# Mutating a minibinder against a DUF5329 family protein

The target was a DUF5329 family protein from Desulfocapsaceae.

Target sequence: MKVFLLSLIFFATTTTNLAASENRANEEIDYLLNYISESGCTFIRNGKEYPSTKAAEHLQYKYGKVKNRIPDADTFIAKIASASSITRKQYEVQCGDERLPSGKWLKDALESFRLESRHS

Its binding site was rich in lysine and arginine. It included a helical face from H58 to V66, the nearby R69, a stretch from R45 to Y50, and a loop from A83 to R88.

The binder had 89 residues and faced this site mainly through helices 3 and 4.

Starting sequence: MSLAERMLEQYYDETLFMEVEYQDLVRAEKENPEQVEEEFGEELAVLQAEAEDLMENSDEDPEALYEMMMKQLRKVYRKQRRKLRRQQQ

A model of the two together, with the target as the first chain:
Amino acid sequence: MKVFLLSLIFFATTTTNLAASENRANEEIDYLLNYISESGCTFIRNGKEYPSTKAAEHLQYKYGKVKNRIPDADTFIAKIASASSITRKQYEVQCGDERLPSGKWLKDALESFRLESRHS
Amino acid sequence: MSLAERMLEQYYDETLFMEVEYQDLVRAEKENPEQVEEEFGEELAVLQAEAEDLMENSDEDPEALYEMMMKQLRKVYRKQRRKLRRQQQ
Repeated sequence: MKVFLLSLIFFATTTTNLAASENRANEEIDYLLNYISESGCTFIRNGKEYPSTKAAEHLQYKYGKVKNRIPDADTFIAKIASASSITRKQYEVQCGDERLPSGKWLKDALESFRLESRHS
Repeated sequence: MSLAERMLEQYYDETLFMEVEYQDLVRAEKENPEQVEEEFGEELAVLQAEAEDLMENSDEDPEALYEMMMKQLRKVYRKQRRKLRRQQQ
């Protein structure tokens, strides 16, 4: 009876930790998609410029195709949001006078989001 | 219709010269459609979404876009054929 009760507590704890991990990944990826959409920056892919809402829509469409293979926000940035799988060209973002690879821009945003979440 | 057939039909008129390469891709998908869907279906779906975006929005020469798309599609089917050969050994 004591061993059985300990096993139930351990199982429940493990299940809660797994669900929290999946929710964290979803929260961070949703944050990044909203960060893109609300930025008002210009996004460059395959030599064309797009408003921030169109860039977010495109990345959301791609992500939806492979959602169960993307375990965290770092993988989302690396495999979905950084470059074209066809042309191999890096995506870029221009905010005012600053232009940089979208992958770096998103990594910096994710790091800031994680730091703020720790202090909240 | 397979993804390879849809891309070829939409973006490039088949000729006898190109038909051999096209048929190899179609054959690879048809030989093990369940394996392709299970192992590569999501990768192929991403390639299709990106191909749609390129065709709607790119100023690139359509033949150059076709070759870039077919290059990536061949990589997927080469992975599938290598996996089949290992399973049959």

All structures and binding outcomes here were predicted by computation, and none came from an experiment. Each variant was built on, and compared with, the best design so far, called the current lead.

## S58D

Binder S58, in a loop, only grazed target K48. S58D was predicted to be detrimental to binding. The variant had no reliable bound model, leaving it unclear why an acid near a lysine did not help.

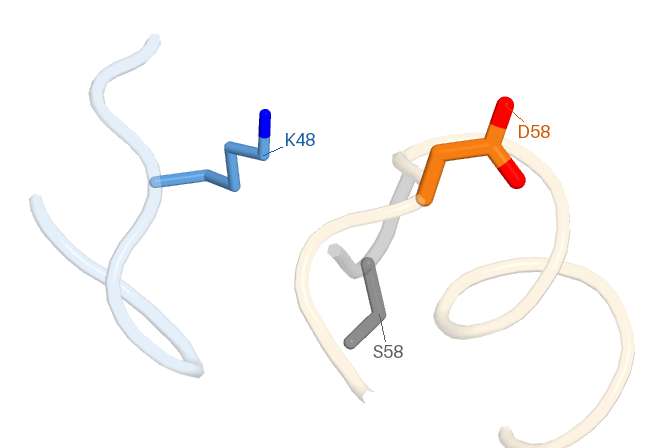
S58D overlaid on the earlier pose near target K48, with the old side chain gray, the new one orange and target residues blue. These views use one predicted model apiece and draw its polar contacts as dashes; the text follows the consensus of the predictions, so the two can differ.

## M68E

Binder M68, on helix 4, rested against target T87. M68E was expected to make a looser binder. Its new contacts were uncertain, but a charge may have been a poor substitute for methionine's nonpolar surface.

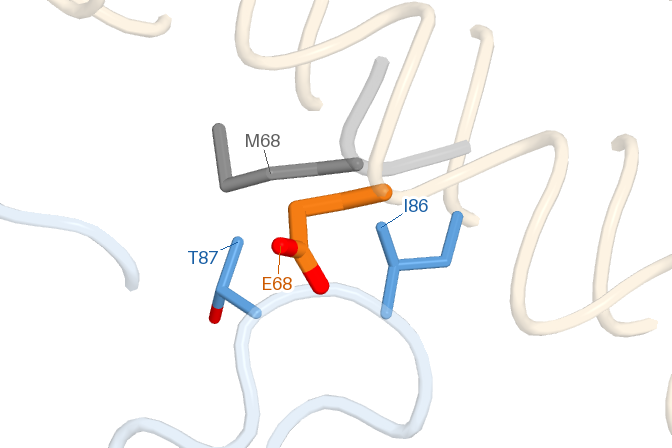
M68E beside target I86 and T87.

## E39Q, F40I, E50Y and E60D

On binder helix 3, E39 made a backbone hydrogen bond with target R69, while F40 had no lasting partner. E50 formed a salt bridge with target K62 and hydrogen bonds to S84, S85 and the I86 backbone. Binder loop residue E60 paired with target K89.

Carrying all four mutations, the binder was impaired in predicted binding and could not be placed reliably. Losing the E50 network was a plausible cause, though no mutation was tested alone.

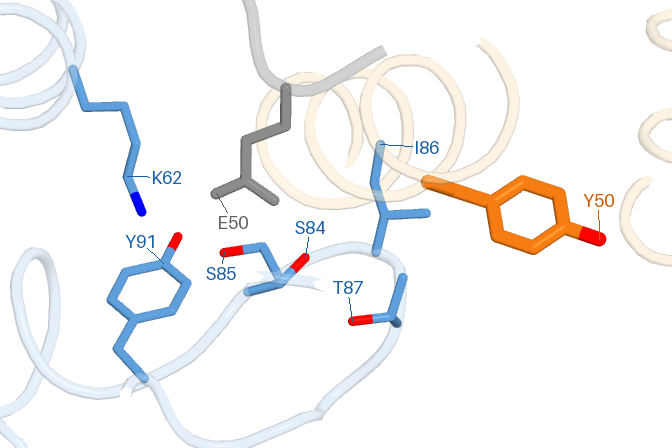
E50Y overlaid on the earlier pose, with target K62, S84 to T87 and Y91.

## L54K

Binder L54, on helix 3, nestled against target N46, I86 and T87. In the predictions, L54K appeared to impair binding. No dependable complex emerged, perhaps because this patch suited a hydrophobic side chain better than a charged one.

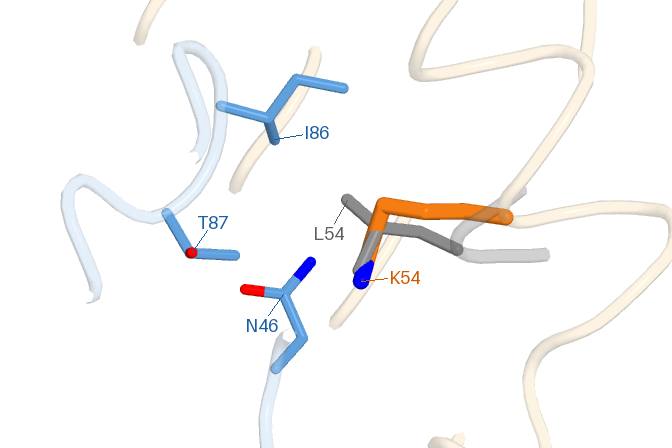
L54K with target N46, I86 and T87.

## N57M

Binder N57, at the end of helix 3, lay against target Y50. The predicted outcome of N57M was a loss of affinity. Methionine often packs well on aromatic rings, and the uncertain model offered no explanation.

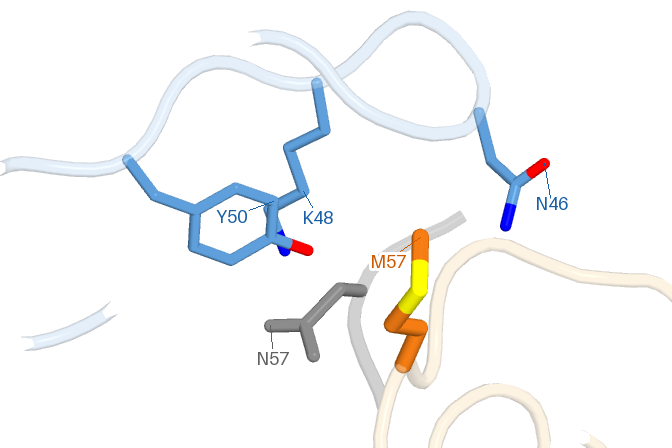
N57M near target N46, K48 and Y50.

## E42W, E50Q, E52D and N57S

On binder helix 3, E42 touched target V66, hydrogen-bonded to N68 and paired with R69. E50 held target K62 and the S84 to I86 segment, E52 brushed Y61, and N57 met Y50.

Together, the mutations were predicted to be detrimental, and the binding geometry was unresolved. Removing two negative charges facing a basic site may have contributed, but the individual effects could not be separated.

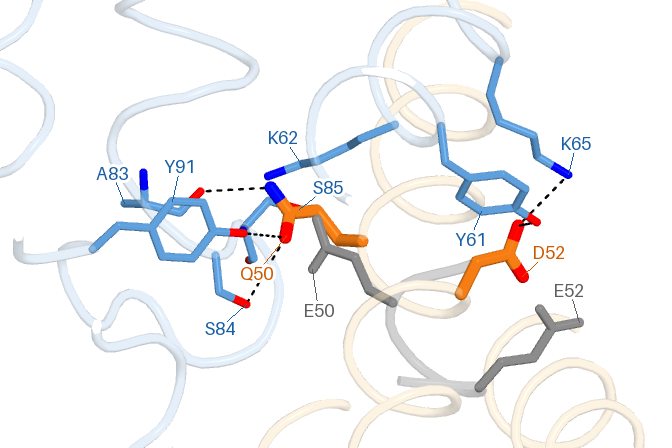
E50Q and E52D with target Y61, K62, K65, A83 to S85 and Y91.

## M69I

Binder M69, on helix 4, contacted target I86. M69I was expected to make a tighter binder, and the variant replaced the starting design as the current lead. I69 kept the contact, although the salt bridge from binder E60 to target K89 disappeared. The stiffer, branched side chain may have fitted I86 at a smaller cost in flexibility.

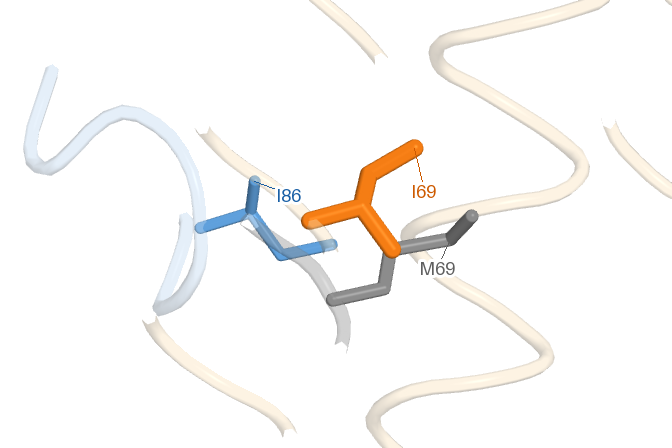
M69I beside target I86, with the old binder overlaid on the new pose.

## D53S

Binder D53, on helix 3, formed a salt bridge with target R45 and leaned on H58. Carrying D53S, the binder was greatly impaired in predicted binding. No trustworthy arrangement remained, probably because a neutral serine could not replace the charge pairing.

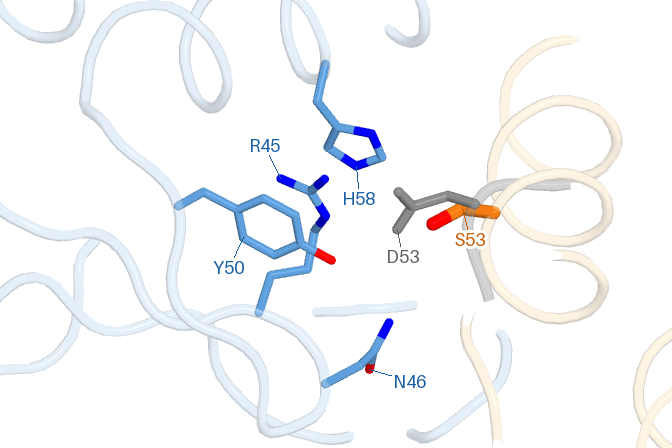
D53S overlaid on the earlier pose, with target R45, N46, Y50 and H58.

## Q72D

Binder Q72, on helix 4, lay against target I86. Q72D appeared to impair modelled binding. D72 gained a salt bridge with target R88 but gave up the I86 contact, suggesting that the packing was worth more than the new ion pair.

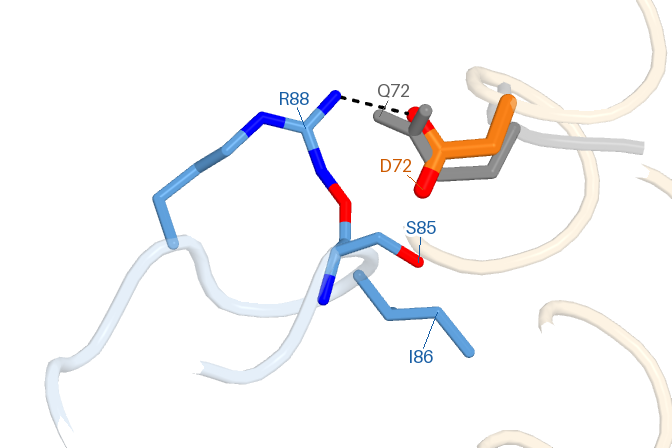
Q72D with target S85, I86 and R88.

## E52Y

Binder E52, on helix 3, made only glancing contact with target Y61. For E52Y, the prediction was a loss of affinity. The tyrosine's contacts could not be established, though losing a negative charge near this basic site may have mattered.

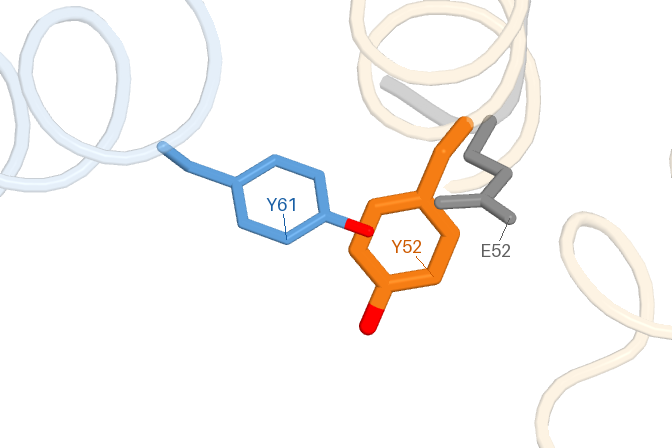
E52Y beside target Y61.

## A45G

Binder A45, on helix 3, sat against target K65. A45G was predicted to be beneficial and joined M69I in the current lead. G45 only skimmed target K65 and V66. These contacts did not explain the gain, particularly since glycine usually destabilizes helices.

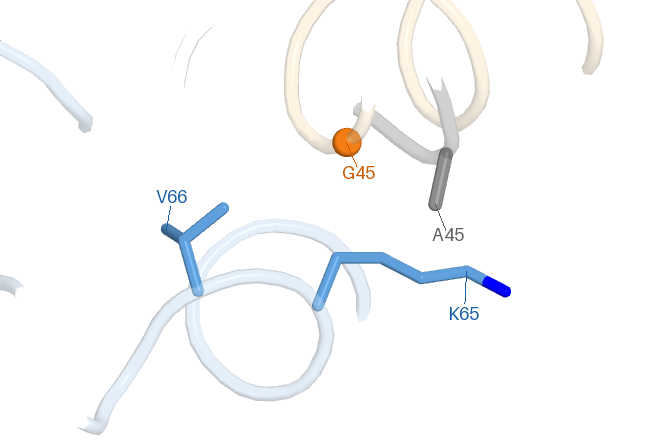
A45G near target K65 and V66.

## E50A

Binder E50 still linked target K62 with the S84 to I86 segment. E50A was expected to make a much looser binder. There was no convincing bound model, consistent with alanine's side chain offering neither charge nor hydrogen bonds.

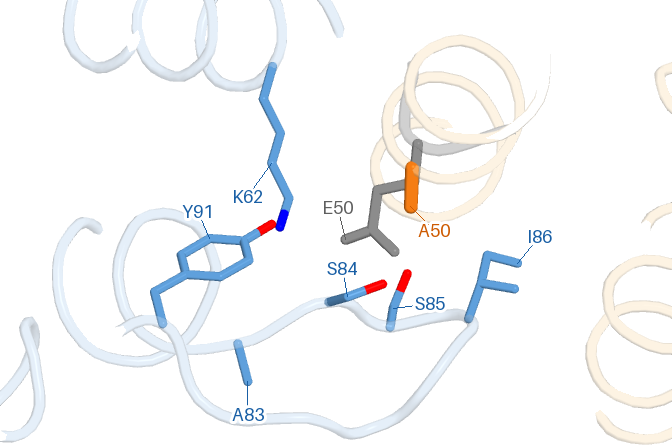
E50A with target K62, A83 to I86 and Y91.

## L54A

Binder L54 remained against target N46, I86 and T87. Carrying L54A, the binder was severely impaired in computed binding, and its placement became uncertain. Taken with L54K, this suggested a need for both bulk and hydrophobicity.

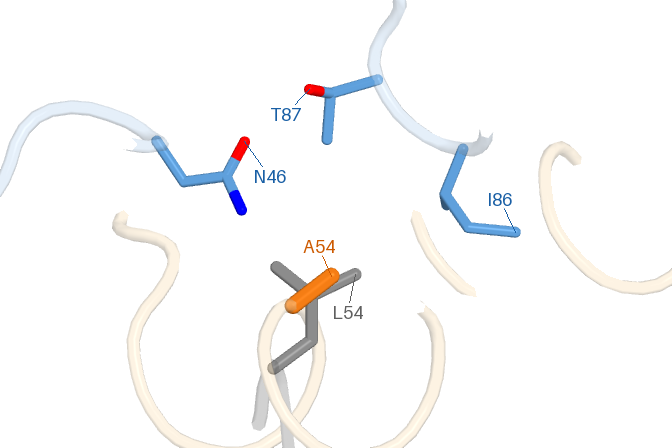
L54A with target N46, I86 and T87.

## E50L

Binder E50 packed against target K62 and S84 to I86 besides making polar bonds there. E50L appeared to impair predicted binding sharply. No reliable complex was found, suggesting that nonpolar bulk could not stand in for the carboxylate.

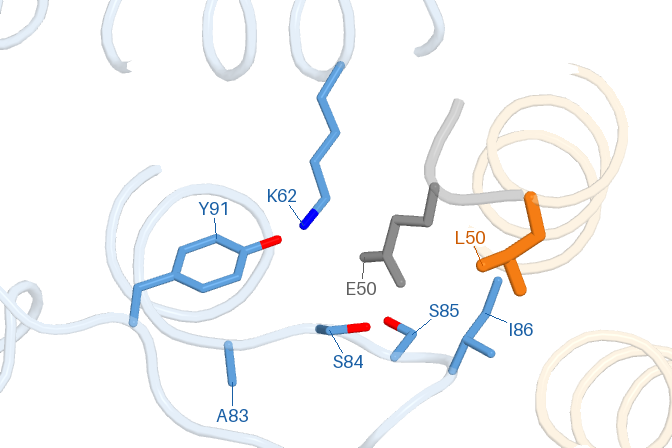
E50L overlaid on the earlier pose, with target K62, A83 to I86 and Y91.

## E50D

Binder E50, the partner of target K62 and the S84 to I86 segment, was next changed to aspartate. The predicted outcome was a gain of affinity, and E50D entered the current lead.

D50 kept the K62 salt bridge and the hydrogen bonds to S85, while trading those to S84 and I86 for one to target Y91. Binder L47, A51 and D53 gained packing against target S85, I86 and R45, respectively, and binder K75 no longer sat close to the like-charged target R88. The shorter side chain may have drawn helix 3 closer while preserving the charge that every other replacement here had removed.

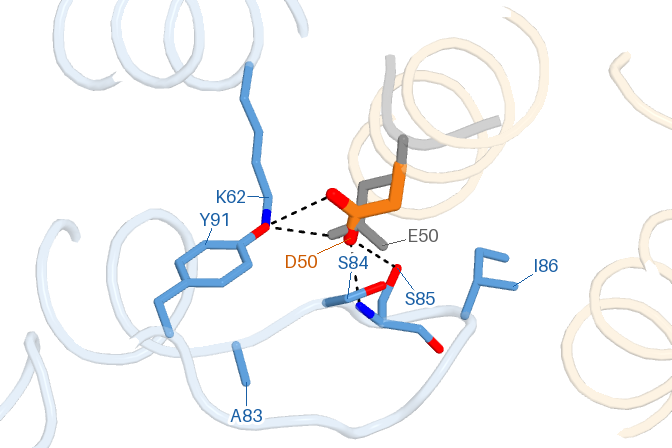
E50D with target K62, A83 to I86 and Y91.

## E38D, G41V, E42M and V46I

On binder helix 3, E38 had no stable contact, and G41 grazed target V66 and R69. E42 by now touched target R69 and paired with K79, while V46 met V66.

The combination was predicted to be beneficial and became the current lead. D38 brushed target R69, V41 packed against R69, M42 against V66 and R69, and I46 against V66 and I80. Broader nonpolar contact may have outweighed the lost salt bridges, including that of binder E37 with target R69, but no single mutation could be credited.

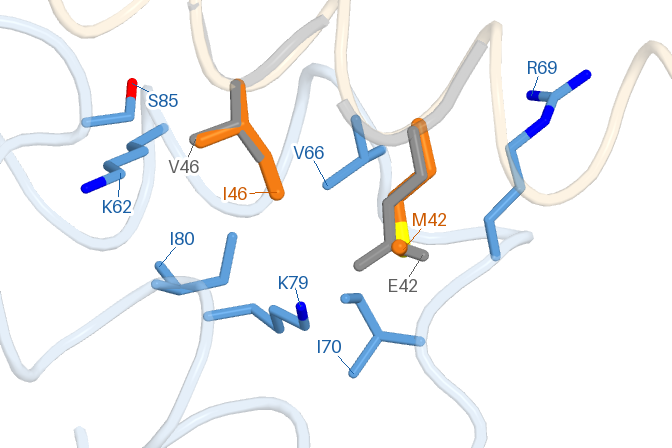
E42M and V46I among target residues including V66, R69, K79 and I80.

## I69K

Binder I69, on helix 4, rested on target I86. I69K was expected to make a far looser binder. K69 scarcely reached I86, although binder D50 picked up contact with it. The pattern across methionine, isoleucine and lysine suggested that this position needed hydrophobic packing.

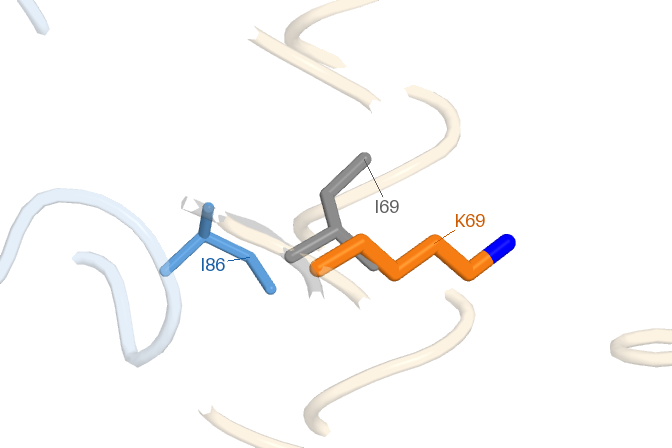
I69K beside target I86.

## The final design and what the target wanted

The best design carried E38D, G41V, E42M, A45G, V46I, E50D and M69I. Its predicted binding was far better than that of the start, and its interface was modelled with confidence.

Final sequence: MSLAERMLEQYYDETLFMEVEYQDLVRAEKENPEQVEDEFVMELGILQADAEDLMENSDEDPEALYEMIMKQLRKVYRKQRRKLRRQQQ

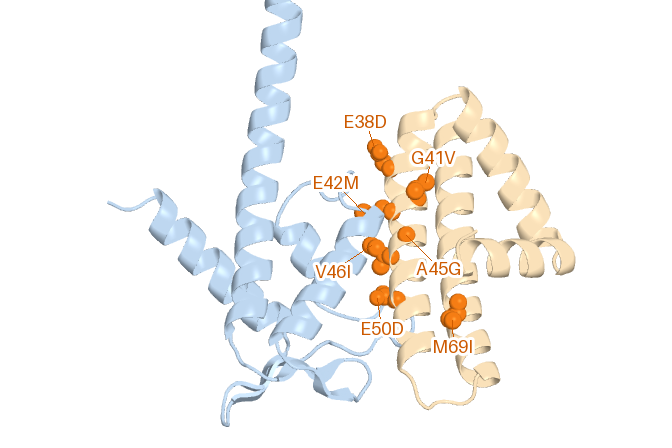
The final complex, with the target pale blue, the binder pale orange and side chains that differ from the start as orange spheres.

The predictions favored acidic anchors on binder helix 3: aspartate at 50 for target K62, S85 and Y91, and aspartate at 53 for R45. Binder E52 added polar contacts with target Y61 and K65, and D59, never mutated, paired with K48.

Around target I86 and T87, they favored leucine at binder position 54, isoleucine at 69 and glutamine over aspartate at 72. Near target V66, R69 and I80, they favored nonpolar residues at 41, 42 and 46, tested only as a group with D38. Glycine was preferred to alanine at 45, for unclear reasons.

They disfavored removing the acids at 50, 52 or 53, shrinking L54, placing methionine at 57, and introducing lysine at 54 or 69. Acids added at 58, 68 or 72 also lowered predicted binding, so even this basic site rewarded negative charge only at particular positions.